Mutations in a minibinder against a Roadblock/LAMTOR2 domain protein

The target is a Roadblock/LAMTOR2 domain-containing protein from Sandaracinus amylolyticus.

Target sequence: MSHPSSVPVESRRDLDESSFTPILRSVLHSVPGVLAVVFVDAEGECIDYCSSLPPFDAKVIAAHMLVVTSEVRETTKRRAGEPWAIHVQGSERDIVVRRVTDEYLLVVVTLSMGIPSLLTETIELAVRKLRVESGEVTPRWEPAIDARVRVEVRVAKGWPYAPSAFWMGTERTKVGDVLGRWIEDDDGARLVCFMVRSESGQELTLVHHVEEDRWERR

Starting binder sequence: MEKELKFKIIIPFPDGEELILDLTIYADDDKKTEFEYLAEFLRENGYVPFDDNSKNPKIRKKK

Co-folded model of the target and the binder:
């Protein structure tokens, strides 16, 4: 091979760097084929970005992807749990839209290369760091005895899903109340945690490992 | 001259299932990016689920 690999050339920035910029730059440079990384709010306004594409083009793509995300979410709103990501495969480009918080999204524009594990892992690390930079990330609970459980969910007003029942062994137990909800980050993995009270008055914490779609009790 | 633009949208859900939307959009020129045509199409037309004998729901144009 006569051509060495080269680092992507960023286009001239139209914004001053922020504390987010190094995080976004790491995504752009760590995964071959990434063309732009745009950090946006829920209305599609660019908070910060890093891009090999012209800044206007990157921001416009991100804004269109927010429309796509909104229309897809509306079409699928009857499903339990909201999607935490959307992957759009186009003719010339692929795009990953990844939820960072309730208010922020990350839009990653790539060449048409699918979703390699390096890209997924890099995005998850960036999401973890972006959560820290935009606010405090709740630490993982000190583990009690964690046990894998099966959990039935329902769509909850104001949140995409909530536990409605769980199994301790073979016995199904209904959730009477959801007492609390929070998000934890465990080595780049998103955990959605629910403090629940069963109909019999038992209180426990159910932890959803979102990317694996598995549950544990605490 | 019309261009045929094909998209695949992959939507993972917390239950481990994926919804896959296969779309074909006909663009009447090339003055917009493929993603701009996609966004306009979805905004204007929306989609509803339909049954096509697969186990995964599909989404199609409302009209």
């Amino acid at each position: 091979m006569s051509h060495p690999s080269s680092v992507p050339v960023e286009s001239r920035r139209d914004l001053d760097e922020s504390s987010f910029t190094p995080i976004l730059r790491s995504v752009l440079h760590s995964v071959p084929g990434v063309l732009a990384v745009v950090f946006v709010d829920a209305e599609g306004e660019c908070i910060d970005y890093c891009s090999s594409l012209p800044p206007f083009d990157a921001k416009v793509i991100a804004a269109h992807m927010l429309v796509v995300t909104s229309e897809v979410r509306e079409t699928t709103k009857r499903r339990a749990g909201e999607p935490w990501a959307i992957h759009v495969q186009g003719s010339e480009r692929d795009i990953v839209v990844r939820r960072v918080t309730d208010e922020y999204l990350l839009v990653v524009v790539t060449l048409s290369m699918g979703i390699p594990s390096l890209l997924t892992e890099t995005i998850e690390l960036a999401v973890r760091k972006l959560r820290v930079e935009s606010g405090e990330v709740t630490p993982r609970w000190e583990p009690a005895i964690d046990a894998r459980v099966r959990v039935e969910v329902r769509v909850a007003k104001g949140w995409p899903y909530a536990p409605s029942a769980f199994w301790m062994g073979t016995e199904r137990t209904k959730v009477g109340d959801v007492l609390g909800r929070w998000i934890e980050d465990d080595d780049g993995a998103r955990l959605v945690c629910f403090m629940v009270r069963s109909e019999s008055g038992q209180e426990l914490t159910l932890v959803h490992h979102v990317e694996e779609d598995r549950w544990e009790r605490r | 001259m019309e261009k045929e633009l094909k998209f695949k949208i992959i939507i993972p859900f917390p239950d481990g299932e994926e919804l896959i939307l296969d779309l074909t959009i006909y663009a009447d020129d090339d003055k917009k990016t493929e993603f701009e045509y996609l966004a306009e199409f979805l905004r204007e037309n929306g989609y509803v689920p339909f049954d096509d004998n697969s186990k995964n729901p599909k989404i199609r144009k409302k009209k």

All structures and outcomes here are computed predictions, and none has been tested in the laboratory.

Trial 1. Is predicted binding to the target diminished in the L38I variant? Prediction: Yes, greatly diminished relative to the parent, meaning the best design so far, here the starting binder. L38, in the binder's first helix, rests against target V68; with isoleucine, no reliable complex emerges. Isoleucine is just as hydrophobic but branches closer to the backbone, so shape probably matters here. L38 stays.

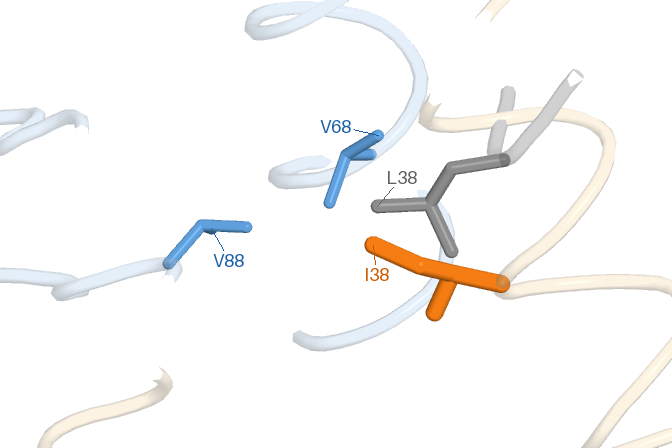
L38I near target V68 and V88, overlaid on the parent's pose, with the old side chain gray, the new one orange and target residues blue. The close-ups each come from a single predicted structure, whose polar contacts are dashed; the text follows the consensus of the predictions, so the two can differ.

Trial 2. After K6V, is the binder expected to attach better than before? Prediction: No, about as before. K6, in the binder's first strand, only grazes target Q89, G90 and S91, and valine does the same. Neither the lysine's charge nor its length seems to contribute much, and the parent is kept.

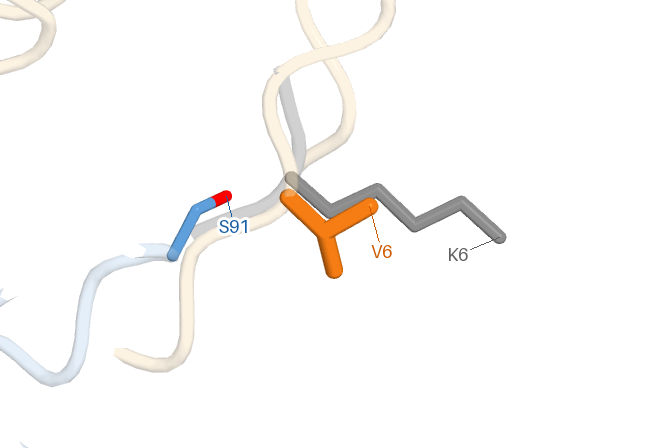
K6V beside target S91.

Trial 3. Does the K8L variant lose predicted affinity for the target? Prediction: No, affinity is preserved. K8, also in the binder's first strand, lies against target Q89 and hydrogen-bonds to it backbone to backbone. Leucine retains both interactions, as might be expected when strands pair through their main chains. With no gain, the mutation is dropped.

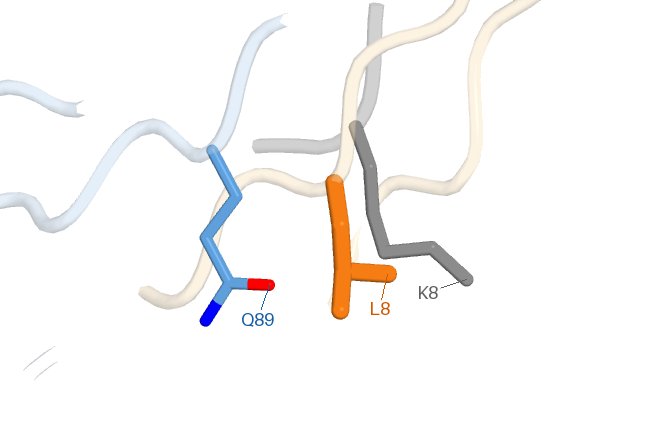
K8L beside target Q89.

Trial 4. Does the K8R variant gain or lose predicted affinity compared with the parent? Prediction: Neither; affinity is conserved. Arginine keeps the same backbone bond and packing with target Q89. Since lysine, leucine and arginine perform alike, this position appears to need its backbone more than any particular charge. K8 stays.

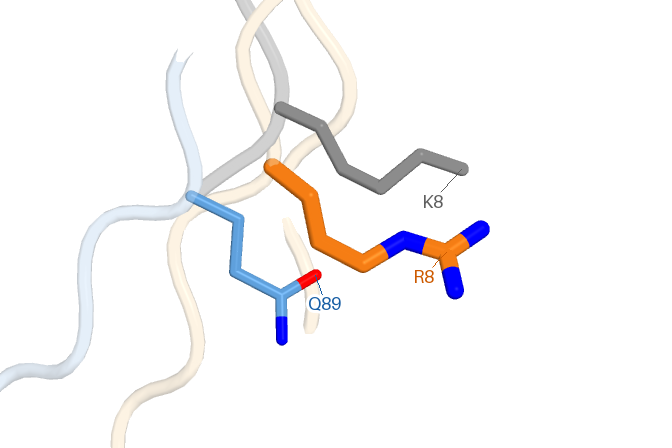
K8R beside target Q89.

Trial 5. Is modelled binding diminished in the E34L variant? Prediction: Yes, diminished. E34, in the binder's first helix, sits against target G90 and S91 and hydrogen-bonds to the backbone of S91, E92 and R93. The leucine variant has no dependable placement on the target. Leucine removes a like-charge pairing with target E92, but its side chain cannot form hydrogen bonds, which is probably the greater cost. E34 stays.

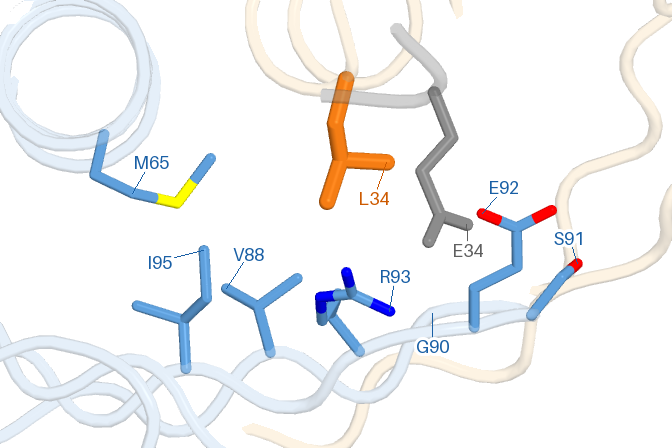
E34L overlaid on the parent's pose, with target G90, S91, E92 and R93 among the residues drawn.

Trial 6. After I59L, is the binder predicted to attach better? Prediction: No, about as before. I59, in a loop near the binder's C-terminus, lies against target T75, whereas leucine only brushes it. The contact loosens at no evident cost, suggesting that it is peripheral. The parent is unchanged.

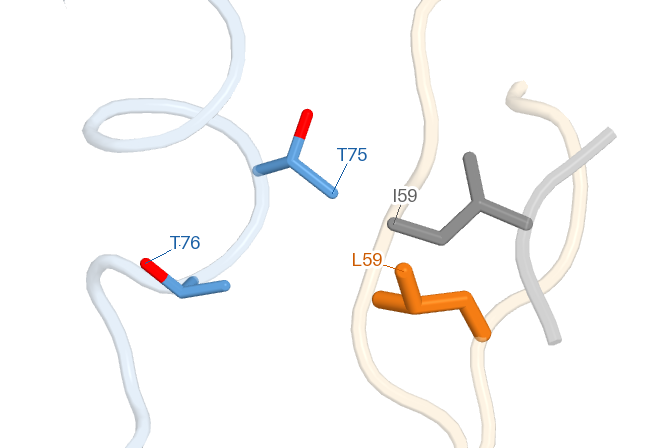
I59L near target T75 and T76.

Trial 7. Does the F13L variant lose predicted affinity for the target? Prediction: No, it gains affinity. F13, toward the end of the binder's first strand, contacts target T76, R79 and P83, where a helix runs into a loop. Leucine contacts target A80 instead. Binder I11 also loses its contact with target P83, and binder D15 its salt bridge with target R79. A smaller hydrophobic side chain may settle more easily into this corner, though the contacts alone do not explain the gain. F13L is carried forward into the new parent.

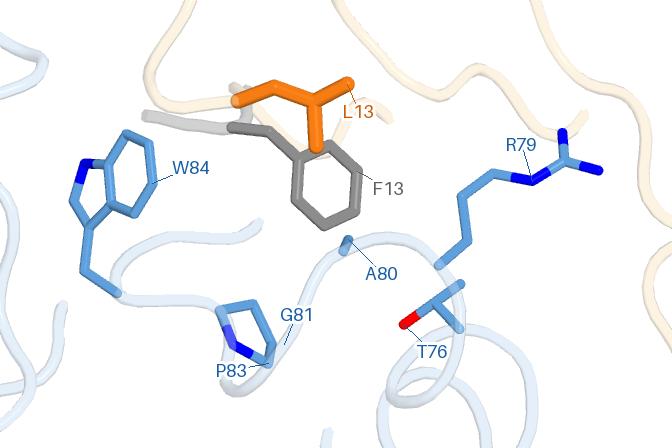
F13L among target T76, R79, A80, G81, P83 and W84.

Trial 8. Does the D15S variant gain or lose expected affinity compared with the parent? Prediction: Neither; affinity is conserved. D15, in the loop after the binder's first strand, has had no consistent target contact since F13L, and serine makes none either. With the salt bridge already gone, removing the charge seems to cost nothing. D15 stays.

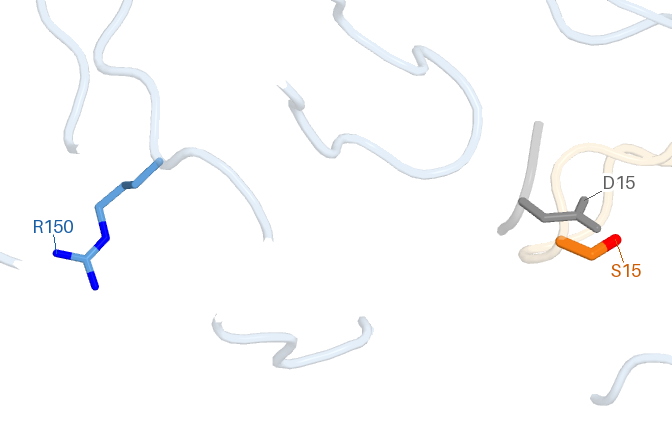
D15S with target R150.

Trial 9. Is predicted binding diminished in the F7N variant? Prediction: Yes, severely diminished. F7, in the binder's first strand, lies against target G90. Asparagine only skims target Q89 and G90, and the binder shifts position, taking its E34 away from the like charge of target E92. Glycine leaves room for a broad ring to approach the backbone, and a small polar amide probably cannot replace that support. F7 stays.

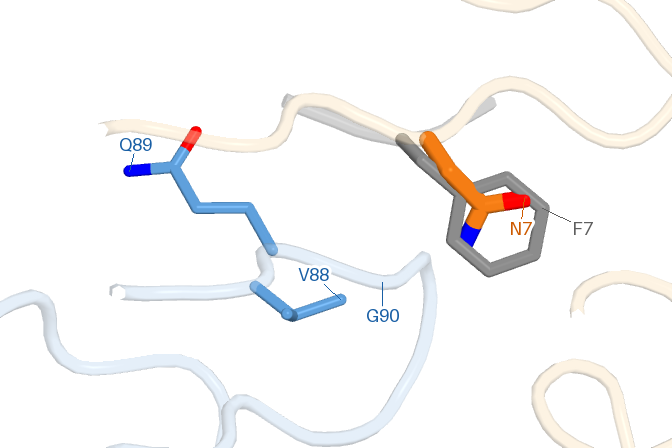
F7N beside target V88, Q89 and G90.

Trial 10. After I9Q, is the binder expected to attach better? Prediction: No, it attaches far less well. In the parent, I9 of the binder's first strand touches both V72 in the target's helix and V88 in its strand. With glutamine, no credible bound arrangement is found. The likely cause is a polar amide placed between hydrophobic side chains that offer it no hydrogen bonds. I9 stays.

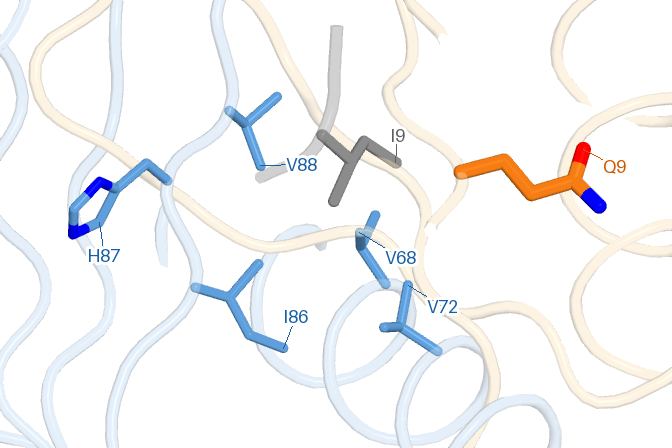
I9Q overlaid on the parent's pose, near target V68, V72, I86, H87 and V88.

Trial 11. Does the I9N variant lose predicted affinity for the target? Prediction: Yes, much affinity is lost. Asparagine, shorter than glutamine, likewise yields no reliable complex when it replaces the isoleucine touching target V72 and V88. Two amides of different lengths fare badly, which points to polarity more than reach as the problem. The parent is kept.

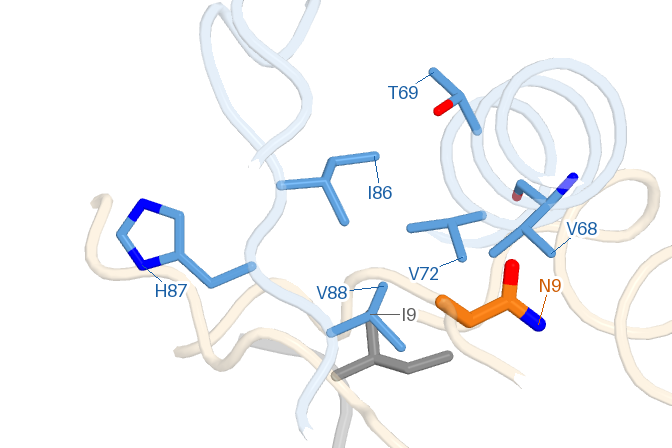
I9N overlaid on the parent's pose, near target V68, T69, V72, I86, H87 and V88.

Trial 12. Does the L42A variant gain or lose modelled affinity compared with the parent? Prediction: Neither; affinity is conserved. L42, one helical turn beyond L38 in the binder, contacts target V68 and E71, and the much smaller alanine still reaches both. Bulk appears dispensable here, perhaps because the helices lie close enough for a methyl group to suffice. The mutation is not adopted.

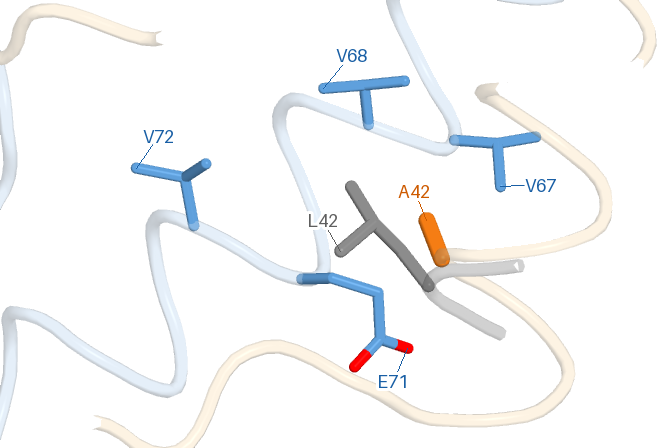
L42A facing target V67, V68, E71 and V72.

Trial 13. Is predicted binding diminished in the L38Q variant? Prediction: Yes, greatly diminished. Glutamine replaces the binder leucine resting on target V68 with a polar side chain, and the complex can no longer be modelled with confidence. Taken with L38I, this suggests that the site needs both hydrophobic character and a shape like leucine's. L38 stays.

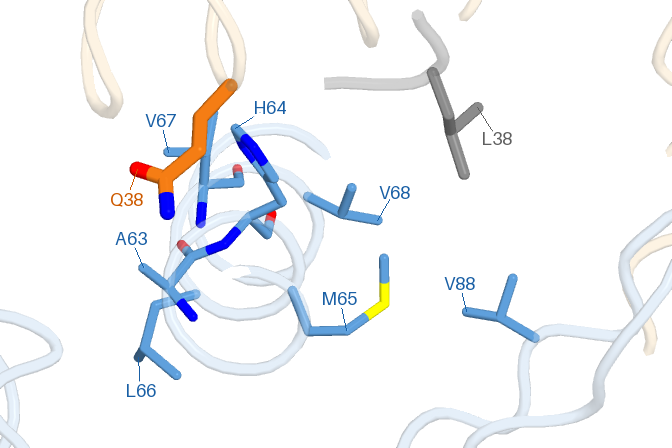
L38Q overlaid on the parent's pose, with target H64, M65, V67, V68 and V88 among the residues drawn.

Trial 14. After I11N, is the binder predicted to attach better? Prediction: No, it attaches much less well. I11 points from the same face of the binder's strand as I9 and, in the parent, contacts target V72 and T76. The asparagine variant finds no dependable position on the target. As at position 9, an amide probably disrupts a continuous hydrophobic seam. I11 stays.

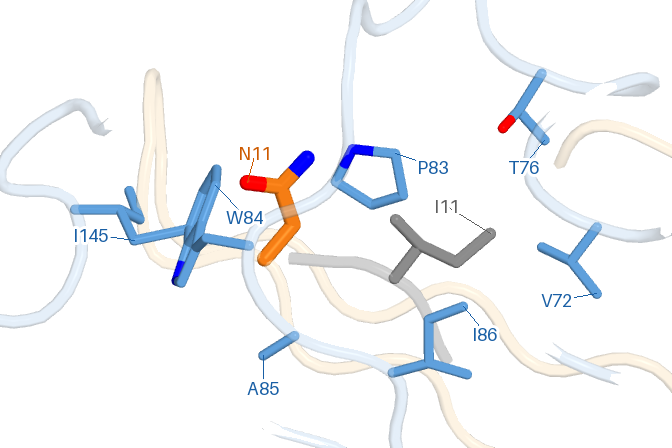
I11N overlaid on the parent's pose, with target V72, T76, P83 and I86 among the residues drawn.

Trial 15. Does the E34K variant lose expected affinity for the target? Prediction: Yes, the loss is large. A positive charge on the binder might seem to suit nearby target E92, yet no trustworthy complex results. Lysine, like leucine, cannot accept hydrogen bonds through its side chain. Both results suggest that glutamate's bonds to the backbone of target S91, E92 and R93 outweigh any repulsion from E92. E34 stays.

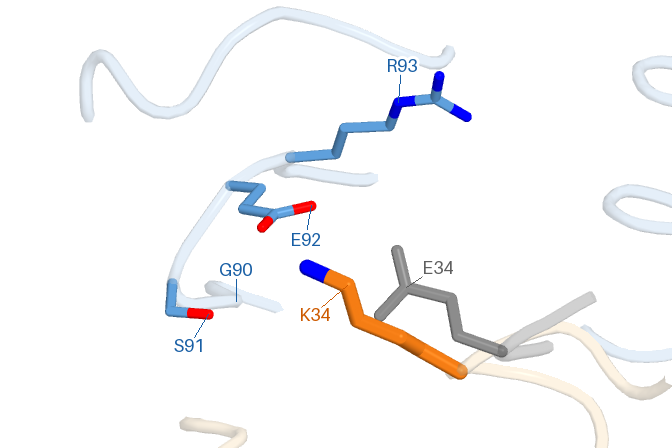
E34K beside target G90, S91, E92 and R93.

Trial 16. Does the P12F variant gain or lose predicted affinity compared with the parent? Prediction: It gains affinity. P12, in the binder's first strand, lies against target W84 and A85. Phenylalanine keeps those contacts, adds target H87, and forms backbone hydrogen bonds with W84 and A85. Binder I11 and L13 now touch target P83, and L13 gains a backbone hydrogen bond to W84. Meanwhile binder K8, P14 and L19 lose packing against target Q89, W84 and T76, respectively. Proline has no backbone NH to donate, so replacing it plausibly extends the strand pairing, while the ring adds contact surface; this trial cannot separate the two effects. P12F joins F13L in the new parent.

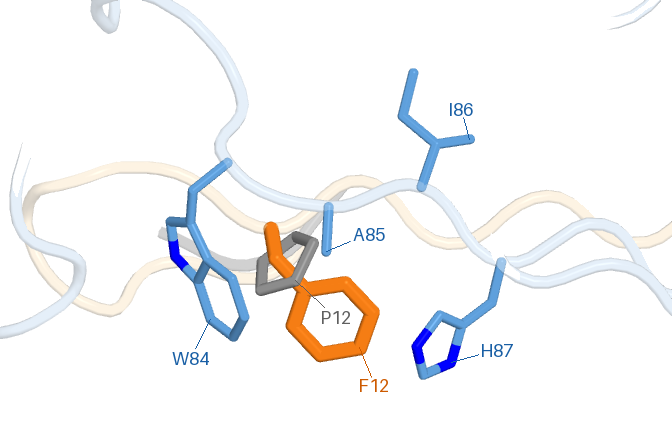
P12F alongside target W84, A85, I86 and H87.

Trial 17. Is modelled binding diminished in the F50L variant? Prediction: No, it is undiminished. F50, in a binder loop after the first helix, rests on target R79, while leucine makes no lasting target contact. An aromatic ring can pair well with arginine, but this contact appears expendable. The mutation brings no gain and is dropped.

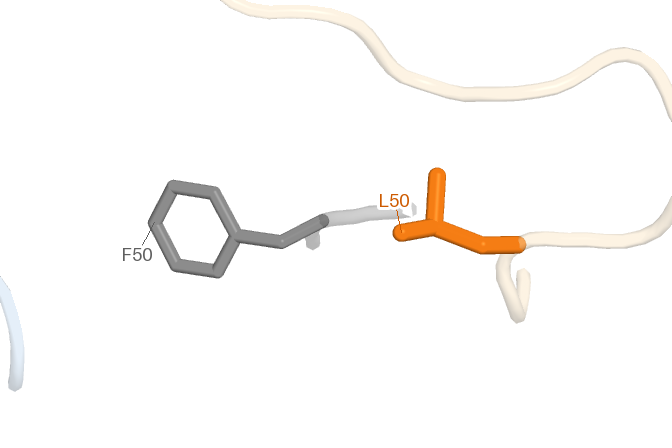
F50L, with the parent binder overlaid on the variant's pose and no target residue near enough to draw.

Trial 18. After L19I, is the binder expected to attach better? Prediction: No, about as before. L19, in the binder's second strand, only grazes target T76, and isoleucine has no consistent target contact. Elsewhere, binder E34 gains packing against target E92, to no evident benefit. Position 19 seems marginal to the interface, and the parent is kept.

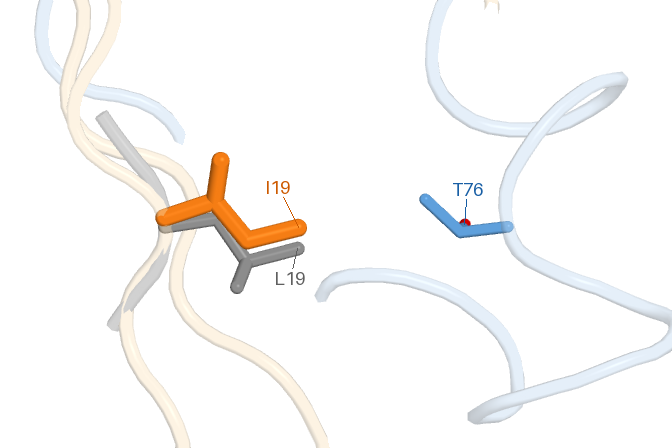
L19I near target T76.

The best design overall is P12F/F13L, which is predicted to bind far better than the starting binder and has a confidently modelled interface.

Final binder sequence: MEKELKFKIIIFLPDGEELILDLTIYADDDKKTEFEYLAEFLRENGYVPFDDNSKNPKIRKKK

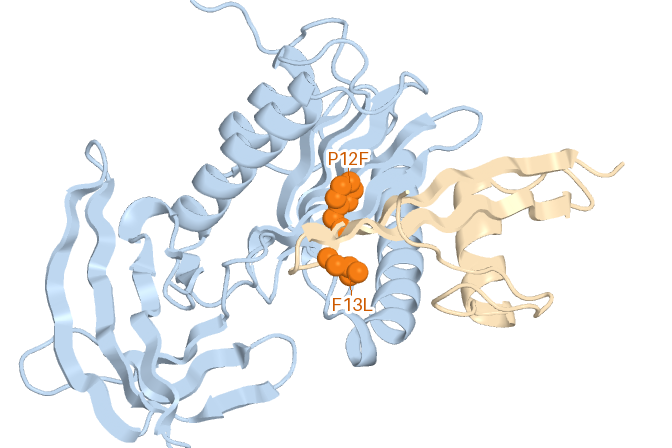
The whole final complex, with the target pale blue, the binder pale orange and the side chains that differ from the start as orange spheres.

What does this target want from a binder? The predictions favor a strand that pairs with target W84 to Q89, backed by a helix lying along target H64 to E71. Binder positions 8, 10, 12 and 13 supply the strand's backbone hydrogen bonds. Position 8 tolerates charged or hydrophobic side chains, phenylalanine is preferred to proline at 12, and leucine to phenylalanine at 13. Hydrophobic side chains appear essential at F7 against target G90, and at I9 and I11 against target V88 and V72.

In the binder's helix, the predictions favor leucine at 38 against target V68, and glutamate at 34 to hydrogen-bond with the backbone of target S91 to R93. Binder F35 contacts target M65, V88, R93 and I95, though its importance is untested. Binder positions 6, 15, 19, 42, 50 and 59 tolerate the mutations tried without improving. The choices to avoid, by these predictions, are polar amides at 7, 9, 11 and 38, isoleucine at 38, proline at 12, and giving up the hydrogen bonds of E34 to escape a neighboring like charge.